# A nanobody against a Rivihabitans pingtungensis cupin

The binder covered a mostly β-strand surface, with adjoining loops, on a cupin domain-containing protein from Rivihabitans pingtungensis. It was a 126-residue nanobody (VHH), numbered here sequentially along the chain rather than by an antibody scheme.

Target sequence: MLESVRFAGQCVELWHWQLAPGVTYEAEPDPPGSQEMLYIISGELVLTLDGLLRPLVTGTSIAFASDQPYRFHNPGPFMLRFSKNVLLAAE

Starting nanobody: QVQLVESGGGLVQAGDSLRLSCAASGRTDSLYMMAWFRQAPGKEREFVAAIRWKGKNKYYADSVRGRFTISKDNAKNTVNLRMNSLKSEDTAIYYCAASTRRGYTGPAFAEDYDYWGQGTQVTVSS

Co-folded model of the target and the binder:
Amino acid sequence: MLESVRFAGQCVELWHWQLAPGVTYEAEPDPPGSQEMLYIISGELVLTLDGLLRPLVTGTSIAFASDQPYRFHNPGPFMLRFSKNVLLAAE
Amino acid sequence: QVQLVESGGGLVQAGDSLRLSCAASGRTDSLYMMAWFRQAPGKEREFVAAIRWKGKNKYYADSVRGRFTISKDNAKNTVNLRMNSLKSEDTAIYYCAASTRRGYTGPAFAEDYDYWGQGTQVTVSS
Repeated sequence: MLESVRFAGQCVELWHWQLAPGVTYEAEPDPPGSQEMLYIISGELVLTLDGLLRPLVTGTSIAFASDQPYRFHNPGPFMLRFSKNVLLAAE
Repeated sequence: QVQLVESGGGLVQAGDSLRLSCAASGRTDSLYMMAWFRQAPGKEREFVAAIRWKGKNKYYADSVRGRFTISKDNAKNTVNLRMNSLKSEDTAIYYCAASTRRGYTGPAFAEDYDYWGQGTQVTVSS
């Protein structure tokens, strides 16, 4: 985690993430109403949501509801690097 | 200080299942991530699987995903690796690893782990 801020009981986080070639991250759902935004710095990320695969190449972005199971996969031969914002719903 | 002890290795046949266990002791209240790595003869140590200690997030290498399952028991300070559908390519020394700090990267990097077990041998014969 690079940075975080709190406002009105919500938390917003900024991350720099790396995944080695051939690694899959299996995430548990974030709290209800939580969201993530990704920006692919280098490499390729395959995002799995609700069984559907969404490939993201360098320079692309996505926002998705993170209060469901999701996966990040690096299918490529190089280090995957991406920035990630996590908007955690109120606790 | 954290000490790690692996157990459950052995000789099995291809297609068999095996369960490895890693017991952590010492300053276990600060554990952040626990992982399994393996090293086959003549190869570099490679990442197998990892789990967040305060949560349930899991990481798997492609070579084991769908066959291996990492799990933990926080009350017993153990992490387990259930290995199904074993192949000869799974033959290696399996090492338990732990970190007590938040990493900057994903868990597949051996450099992010401060504590290591002695390893347990898994041999898969055809």

At the outset, the nanobody's CDR2 and neighboring framework lay along target residues G22 to E28, while CDR3 reached target A20 and M79. All structures were computed, and each substitution was judged by how a predictive model rated the interface, with nothing measured. Each step modified the current lead, the best design up to that point, and was compared with it.

## Step 1: K56→P and G106→A

K56 in CDR2 rested against target E28, and G106 in CDR3 had no lasting contact. The pair ranked worse and was dropped. No reliable pose emerged. Both substitutions restrict the backbone, so either could have distorted its loop.

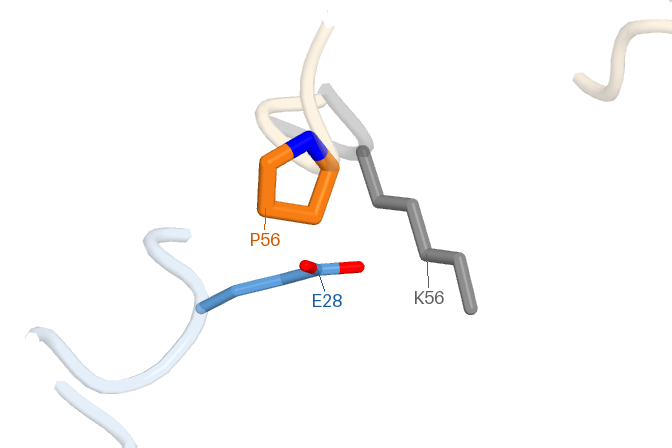
K56→P overlaid near target E28, with the old side chain gray, the new one orange and target residues blue. In every panel, a dashed line is a polar contact in that particular model; the text follows the consensus of the predictions, so the two can differ.

## Step 2: Y104→P

Y104 in CDR3 made no consistent contact with the target. With proline there, the modelled interface improved, and the variant became the current lead. The backbone of P104 formed a hydrogen bond to target Q18. Proline's ring may have held the loop in a shape that presented its carbonyl to the target.

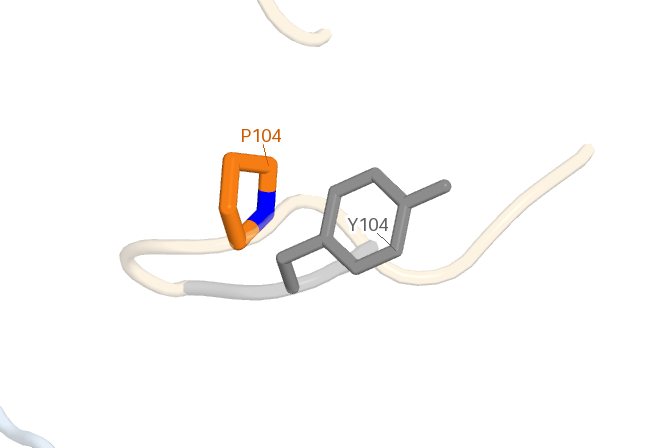
An overlay of Y104→P, with no target residue near enough to draw.

## Step 3: M34→V

M34 in CDR1 lay outside the interface. Computed binding stayed about level, so methionine remained. Valine made no contact either, and the exchange of one hydrophobic side chain for another seemed tolerated.

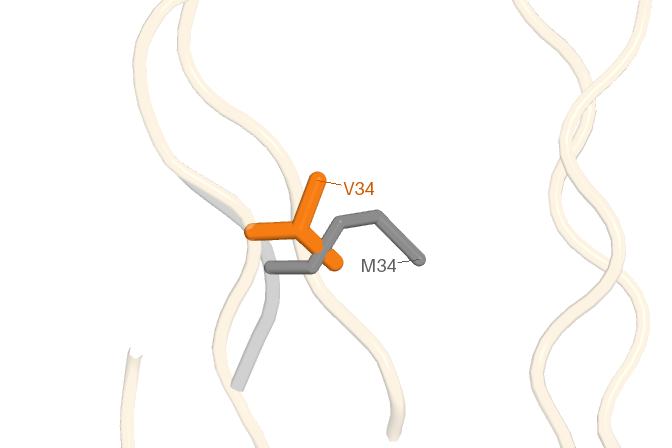
M34→V, with no target residue in range.

## Step 4: Y59→I

Y59 in CDR2 packed against target L19, V23 and Y25. The substitution ranked far worse and was discarded. The model could not place the variant with confidence. Isoleucine is hydrophobic, but its short, branched shape probably could not cover the patch as a flat ring did.

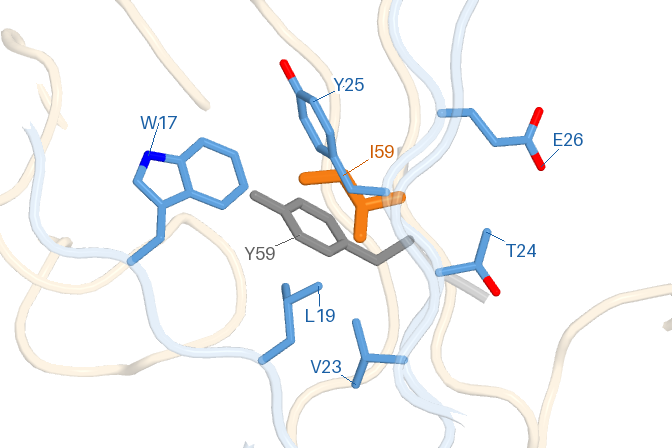
Y59→I beside target W17, L19 and V23 through E26.

## Step 5: K56→G and T105→N

K56 lay against target E28, and T105 in CDR3 against target M79. The modelled interaction became much stronger, and both substitutions were carried forward. G56 only grazed E28, which now formed a salt bridge with binder K58, and N105 made a backbone hydrogen bond to target Q18. Glycine may have eased the CDR2 turn and left E28 free for the other lysine, but neither substitution was tested alone.

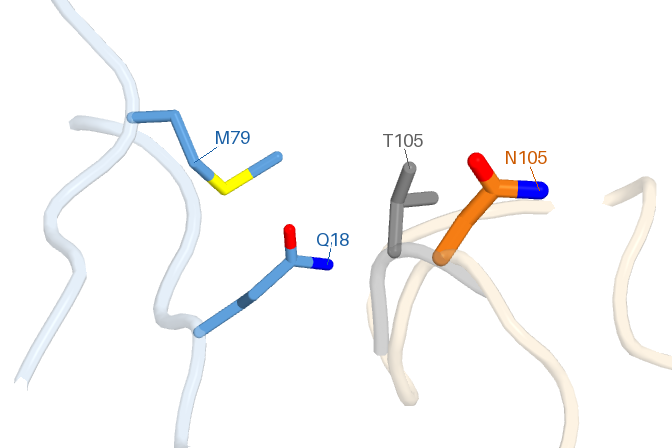
T105→N with target Q18 and M79.

## Step 6: K58→R and Y59→S

In CDR2, K58 paired its backbone with that of target E26 and formed the salt bridge to E28, while Y59 covered target L19, V23 and Y25. Computed binding went down, and the lead stood. R58 kept the backbone bond but lost the salt bridge, and S59 merely brushed target V23, T24 and Y25. Either loss could have outweighed the new packing of binder N57 on target A27.

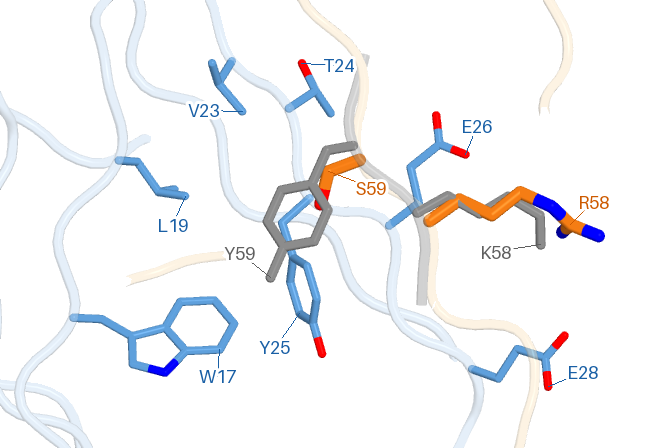
K58→R and Y59→S among target W17, L19, V23 through E26, and E28.

## Step 7: G56→N and Y59→N

G56 lightly touched target E28, and Y59 sat on the hydrophobic patch around target V23. The modelled interface deteriorated sharply, so neither change was kept. The pose became uncertain. A small polar amide seemed a poor replacement for the ring at 59, although a cost at 56 could not be excluded.

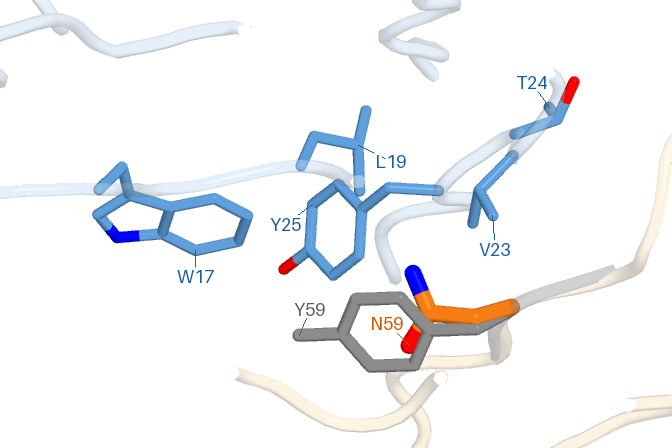
Y59→N overlaid beside target W17, L19, V23, T24 and Y25.

## Step 8: G103→S

G103 in CDR3 had no stable contact with the target. Serine was computed to be strongly unfavorable and was left out. It made no contact itself, but the backbone hydrogen bond between binder N105 and target Q18 disappeared. The loop may have needed a backbone conformation that glycine adopts more easily than other residues.

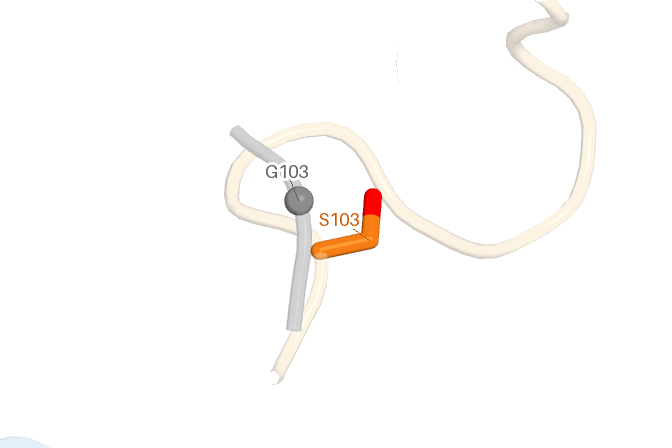
G103→S, with no target residue close enough to show.

## Step 9: D29→F

D29 in CDR1 did not engage the target. The variant ranked far below the current lead and was set aside. It had no dependable pose, which the contacts did not explain. The bulky ring might have disturbed the nanobody's own loops.

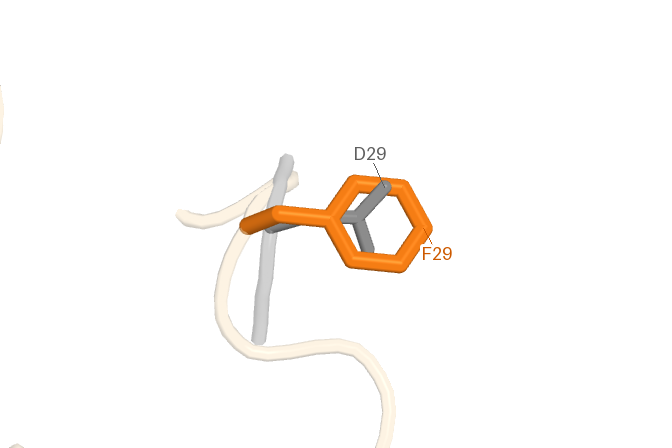
An overlay of D29→F, with no target residue in range.

## Step 10: T100→V

T100 in CDR3 had no regular partner on the target. The modelled interaction was essentially unchanged, and threonine stayed. Valine, similar in shape, also made no contact, suggesting that the hydroxyl mattered little.

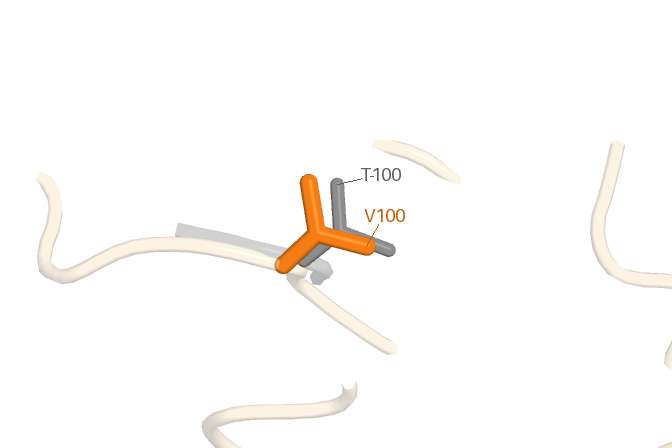
T100→V, with no target residue near enough to draw.

## Step 11: Y59→H

Y59 lay across target L19, V23 and Y25. Computed binding fell steeply with histidine, which was not adopted. The model found no convincing placement. An aromatic ring alone was apparently insufficient, perhaps because histidine's is smaller and more polar.

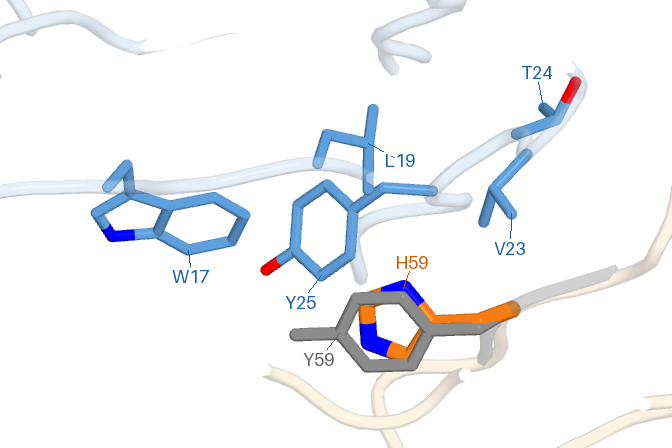
Y59→H overlaid beside target W17, L19, V23, T24 and Y25.

## Step 12: Y59→I

Isoleucine again replaced the tyrosine covering target L19, V23 and Y25, this time in a lead carrying G56 and N105. It ranked far worse and was rejected. The pose was again unresolved, so the gains of step 5 had apparently not made the ring dispensable.

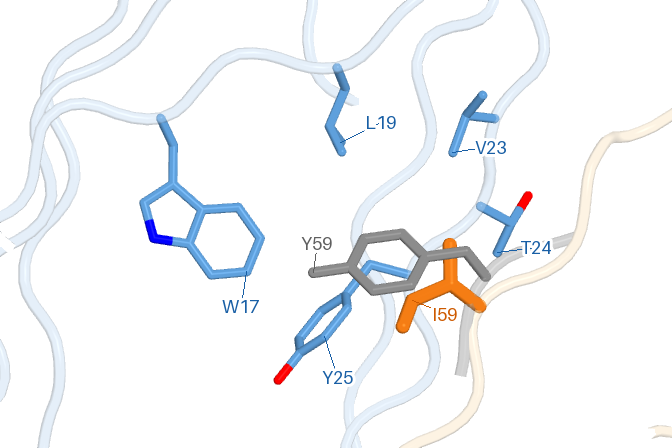
Y59→I with target W17, L19, V23, T24 and Y25.

## Step 13: Y59→H and A108→P

Y59 rested on its hydrophobic patch, and A108 in CDR3 skimmed target A20 and V23. The pair was computed to be highly unfavorable, leaving the lead unchanged. No trustworthy pose was found. Histidine alone had done the same in step 11, so little could be learned about the proline.

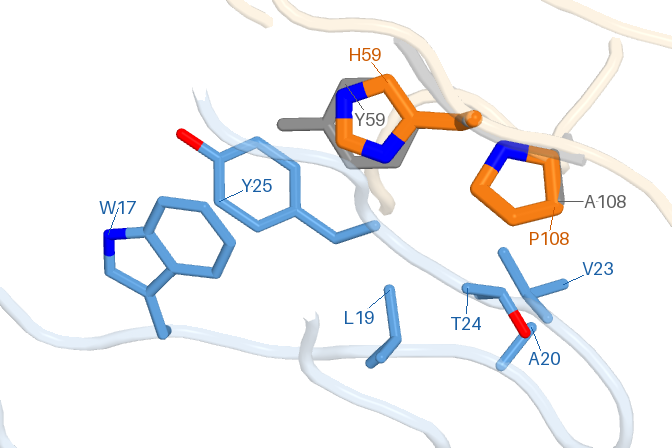
Y59→H and A108→P overlaid near target W17, L19, A20, V23, T24 and Y25.

## Step 14: R52→E

R52 in CDR2 had no persistent target contact. The charge reversal ranked better and became the current lead. E52 only grazed target Y25, but binder Y59 and R102 both gained packing on target W17. Binder F109 lost target A20, and N105 lost its hydrogen bond to Q18, which was evidently not essential. The benefit was probably indirect, with the loops settling differently around W17.

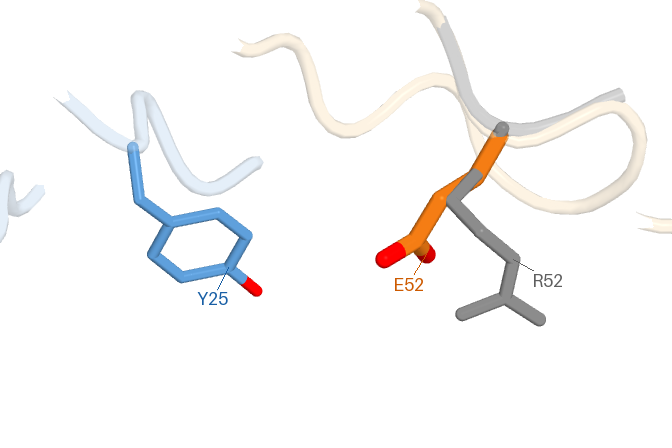
R52→E next to target Y25.

## Step 15: Y59→E

Y59 now spanned target W17, L19, V23 and Y25. The modelled interaction grew much weaker, and tyrosine was retained. E59 still packed on V23 and Y25 but no longer reached W17 or L19. Binder N57 gained packing on target A27, and R102 a hydrogen bond to the target Q18 backbone. These apparently could not offset replacing a ring with a charge on a nonpolar surface.

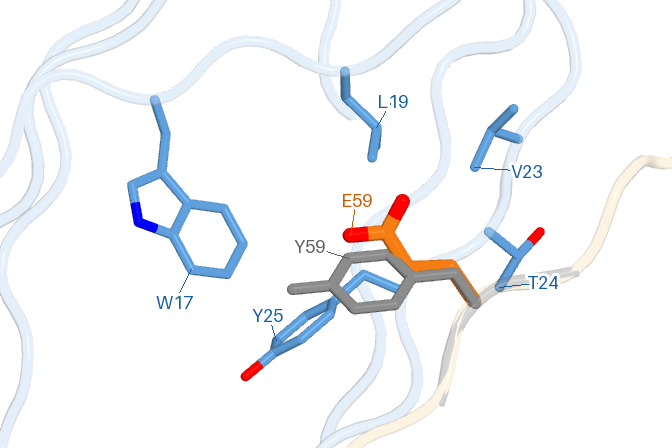
Y59→E against target W17, L19, V23, T24 and Y25.

## Step 16: D29→S

D29 in CDR1 still had no target partner. The variant ranked about the same and was not taken up. Serine made no contact either. This suggested that the trouble in step 9 came from adding phenylalanine more than from losing the charge.

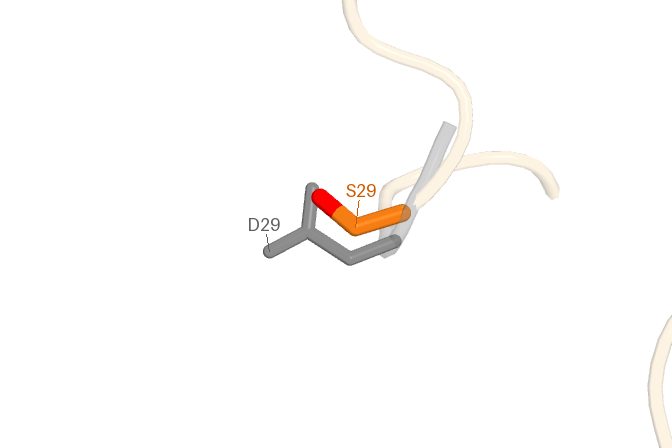
D29→S, with no target residue close enough to show.

## Step 17: K58→E and P104→N

K58 held the target E26 backbone and the salt bridge to E28, while the P104 backbone bonded to target Q18. The modelled interface deteriorated greatly, and both original residues stayed. The complex lacked a reliable pose. Glutamate would be expected to repel E28, and asparagine could have loosened CDR3, but their effects were not separated.

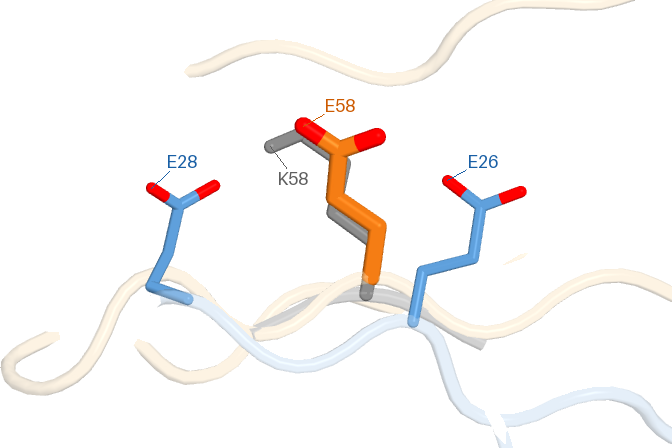
K58→E overlaid near target E26 and E28.

## Step 18: Y59→G and N105→A

Y59 covered target W17, L19, V23 and Y25, whereas N105 made only slight contact with target Q18 and M79. Computed binding dropped a long way, and the pair was discarded. G59 just skimmed target T24 and Y25, A105 grazed Q18, and binder K58 lost its salt bridge. Binder E52 gained a hydrogen bond to target Y25, and N57 packed on A27. Given the earlier results at 59, the missing ring was the likelier cause.

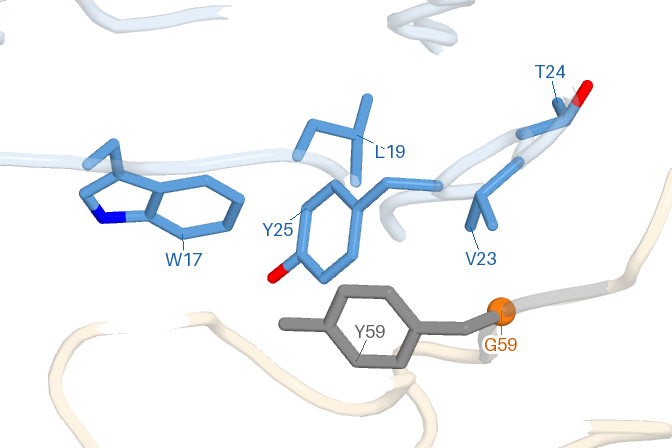
Y59→G beside target W17, L19, V23, T24 and Y25.

## Step 19: N57→Y

N57 in CDR2 packed on target Y25 and hydrogen-bonded both to it and to the E28 backbone. Tyrosine ranked far worse and was not kept. The model could no longer settle on a pose. The larger ring probably could neither fit the space nor reproduce the amide's hydrogen bonds.

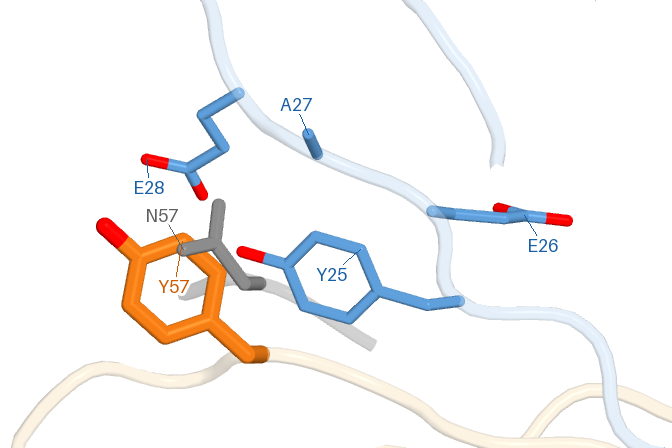
N57→Y with target Y25, E26, A27 and E28.

## The final design

The best design came from step 14 and carried R52→E, K56→G, Y104→P and T105→N. It ranked far better than the starting nanobody, and its interface was predicted with confidence.

Final nanobody: QVQLVESGGGLVQAGDSLRLSCAASGRTDSLYMMAWFRQAPGKEREFVAAIEWKGGNKYYADSVRGRFTISKDNAKNTVNLRMNSLKSEDTAIYYCAASTRRGPNGPAFAEDYDYWGQGTQVTVSS

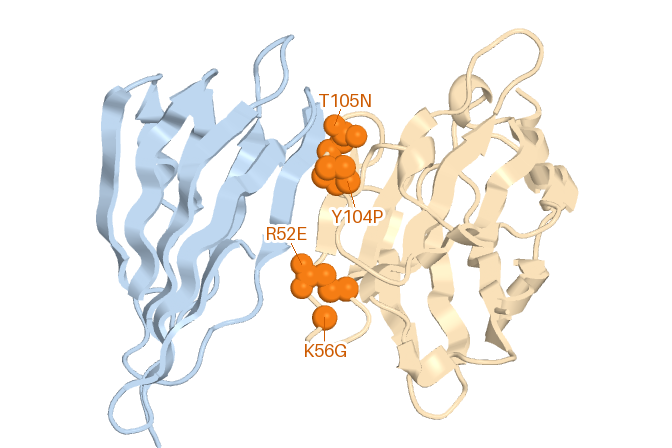
The whole final complex, with the target pale blue, the binder pale orange and side chains that differ from the start as orange spheres.

## What the predictions favored

The modelled interface rested on backbone pairing along the target's strand, with binder K58, Y60 and D62 bonded to target E26, T24 and G22. Untested framework contacts supported it: binder F47 on target V23, D62 on H73 and R65 on T24.

The clearest preference was for a large aromatic side chain at binder 59, over target W17, L19, V23 and Y25. Every variant lacking that tyrosine ranked worse. The predictions also favored a compact hydrogen-bonding amide at 57 and a lysine at 58 able to reach target E28, although 58 was never changed alone.

Around this core, the gains seemed to come from loop shape, through E52, P104 and the combination of G56 with N105. In the final model, CDR3 placed R102 on target W15 and W17, the P104 backbone at Q18, and F109 on M79. The predictions argued against smaller, branched or charged residues at binder 59, bulky rings at 57 or 29, serine in place of G103, and probably a negative charge at 58.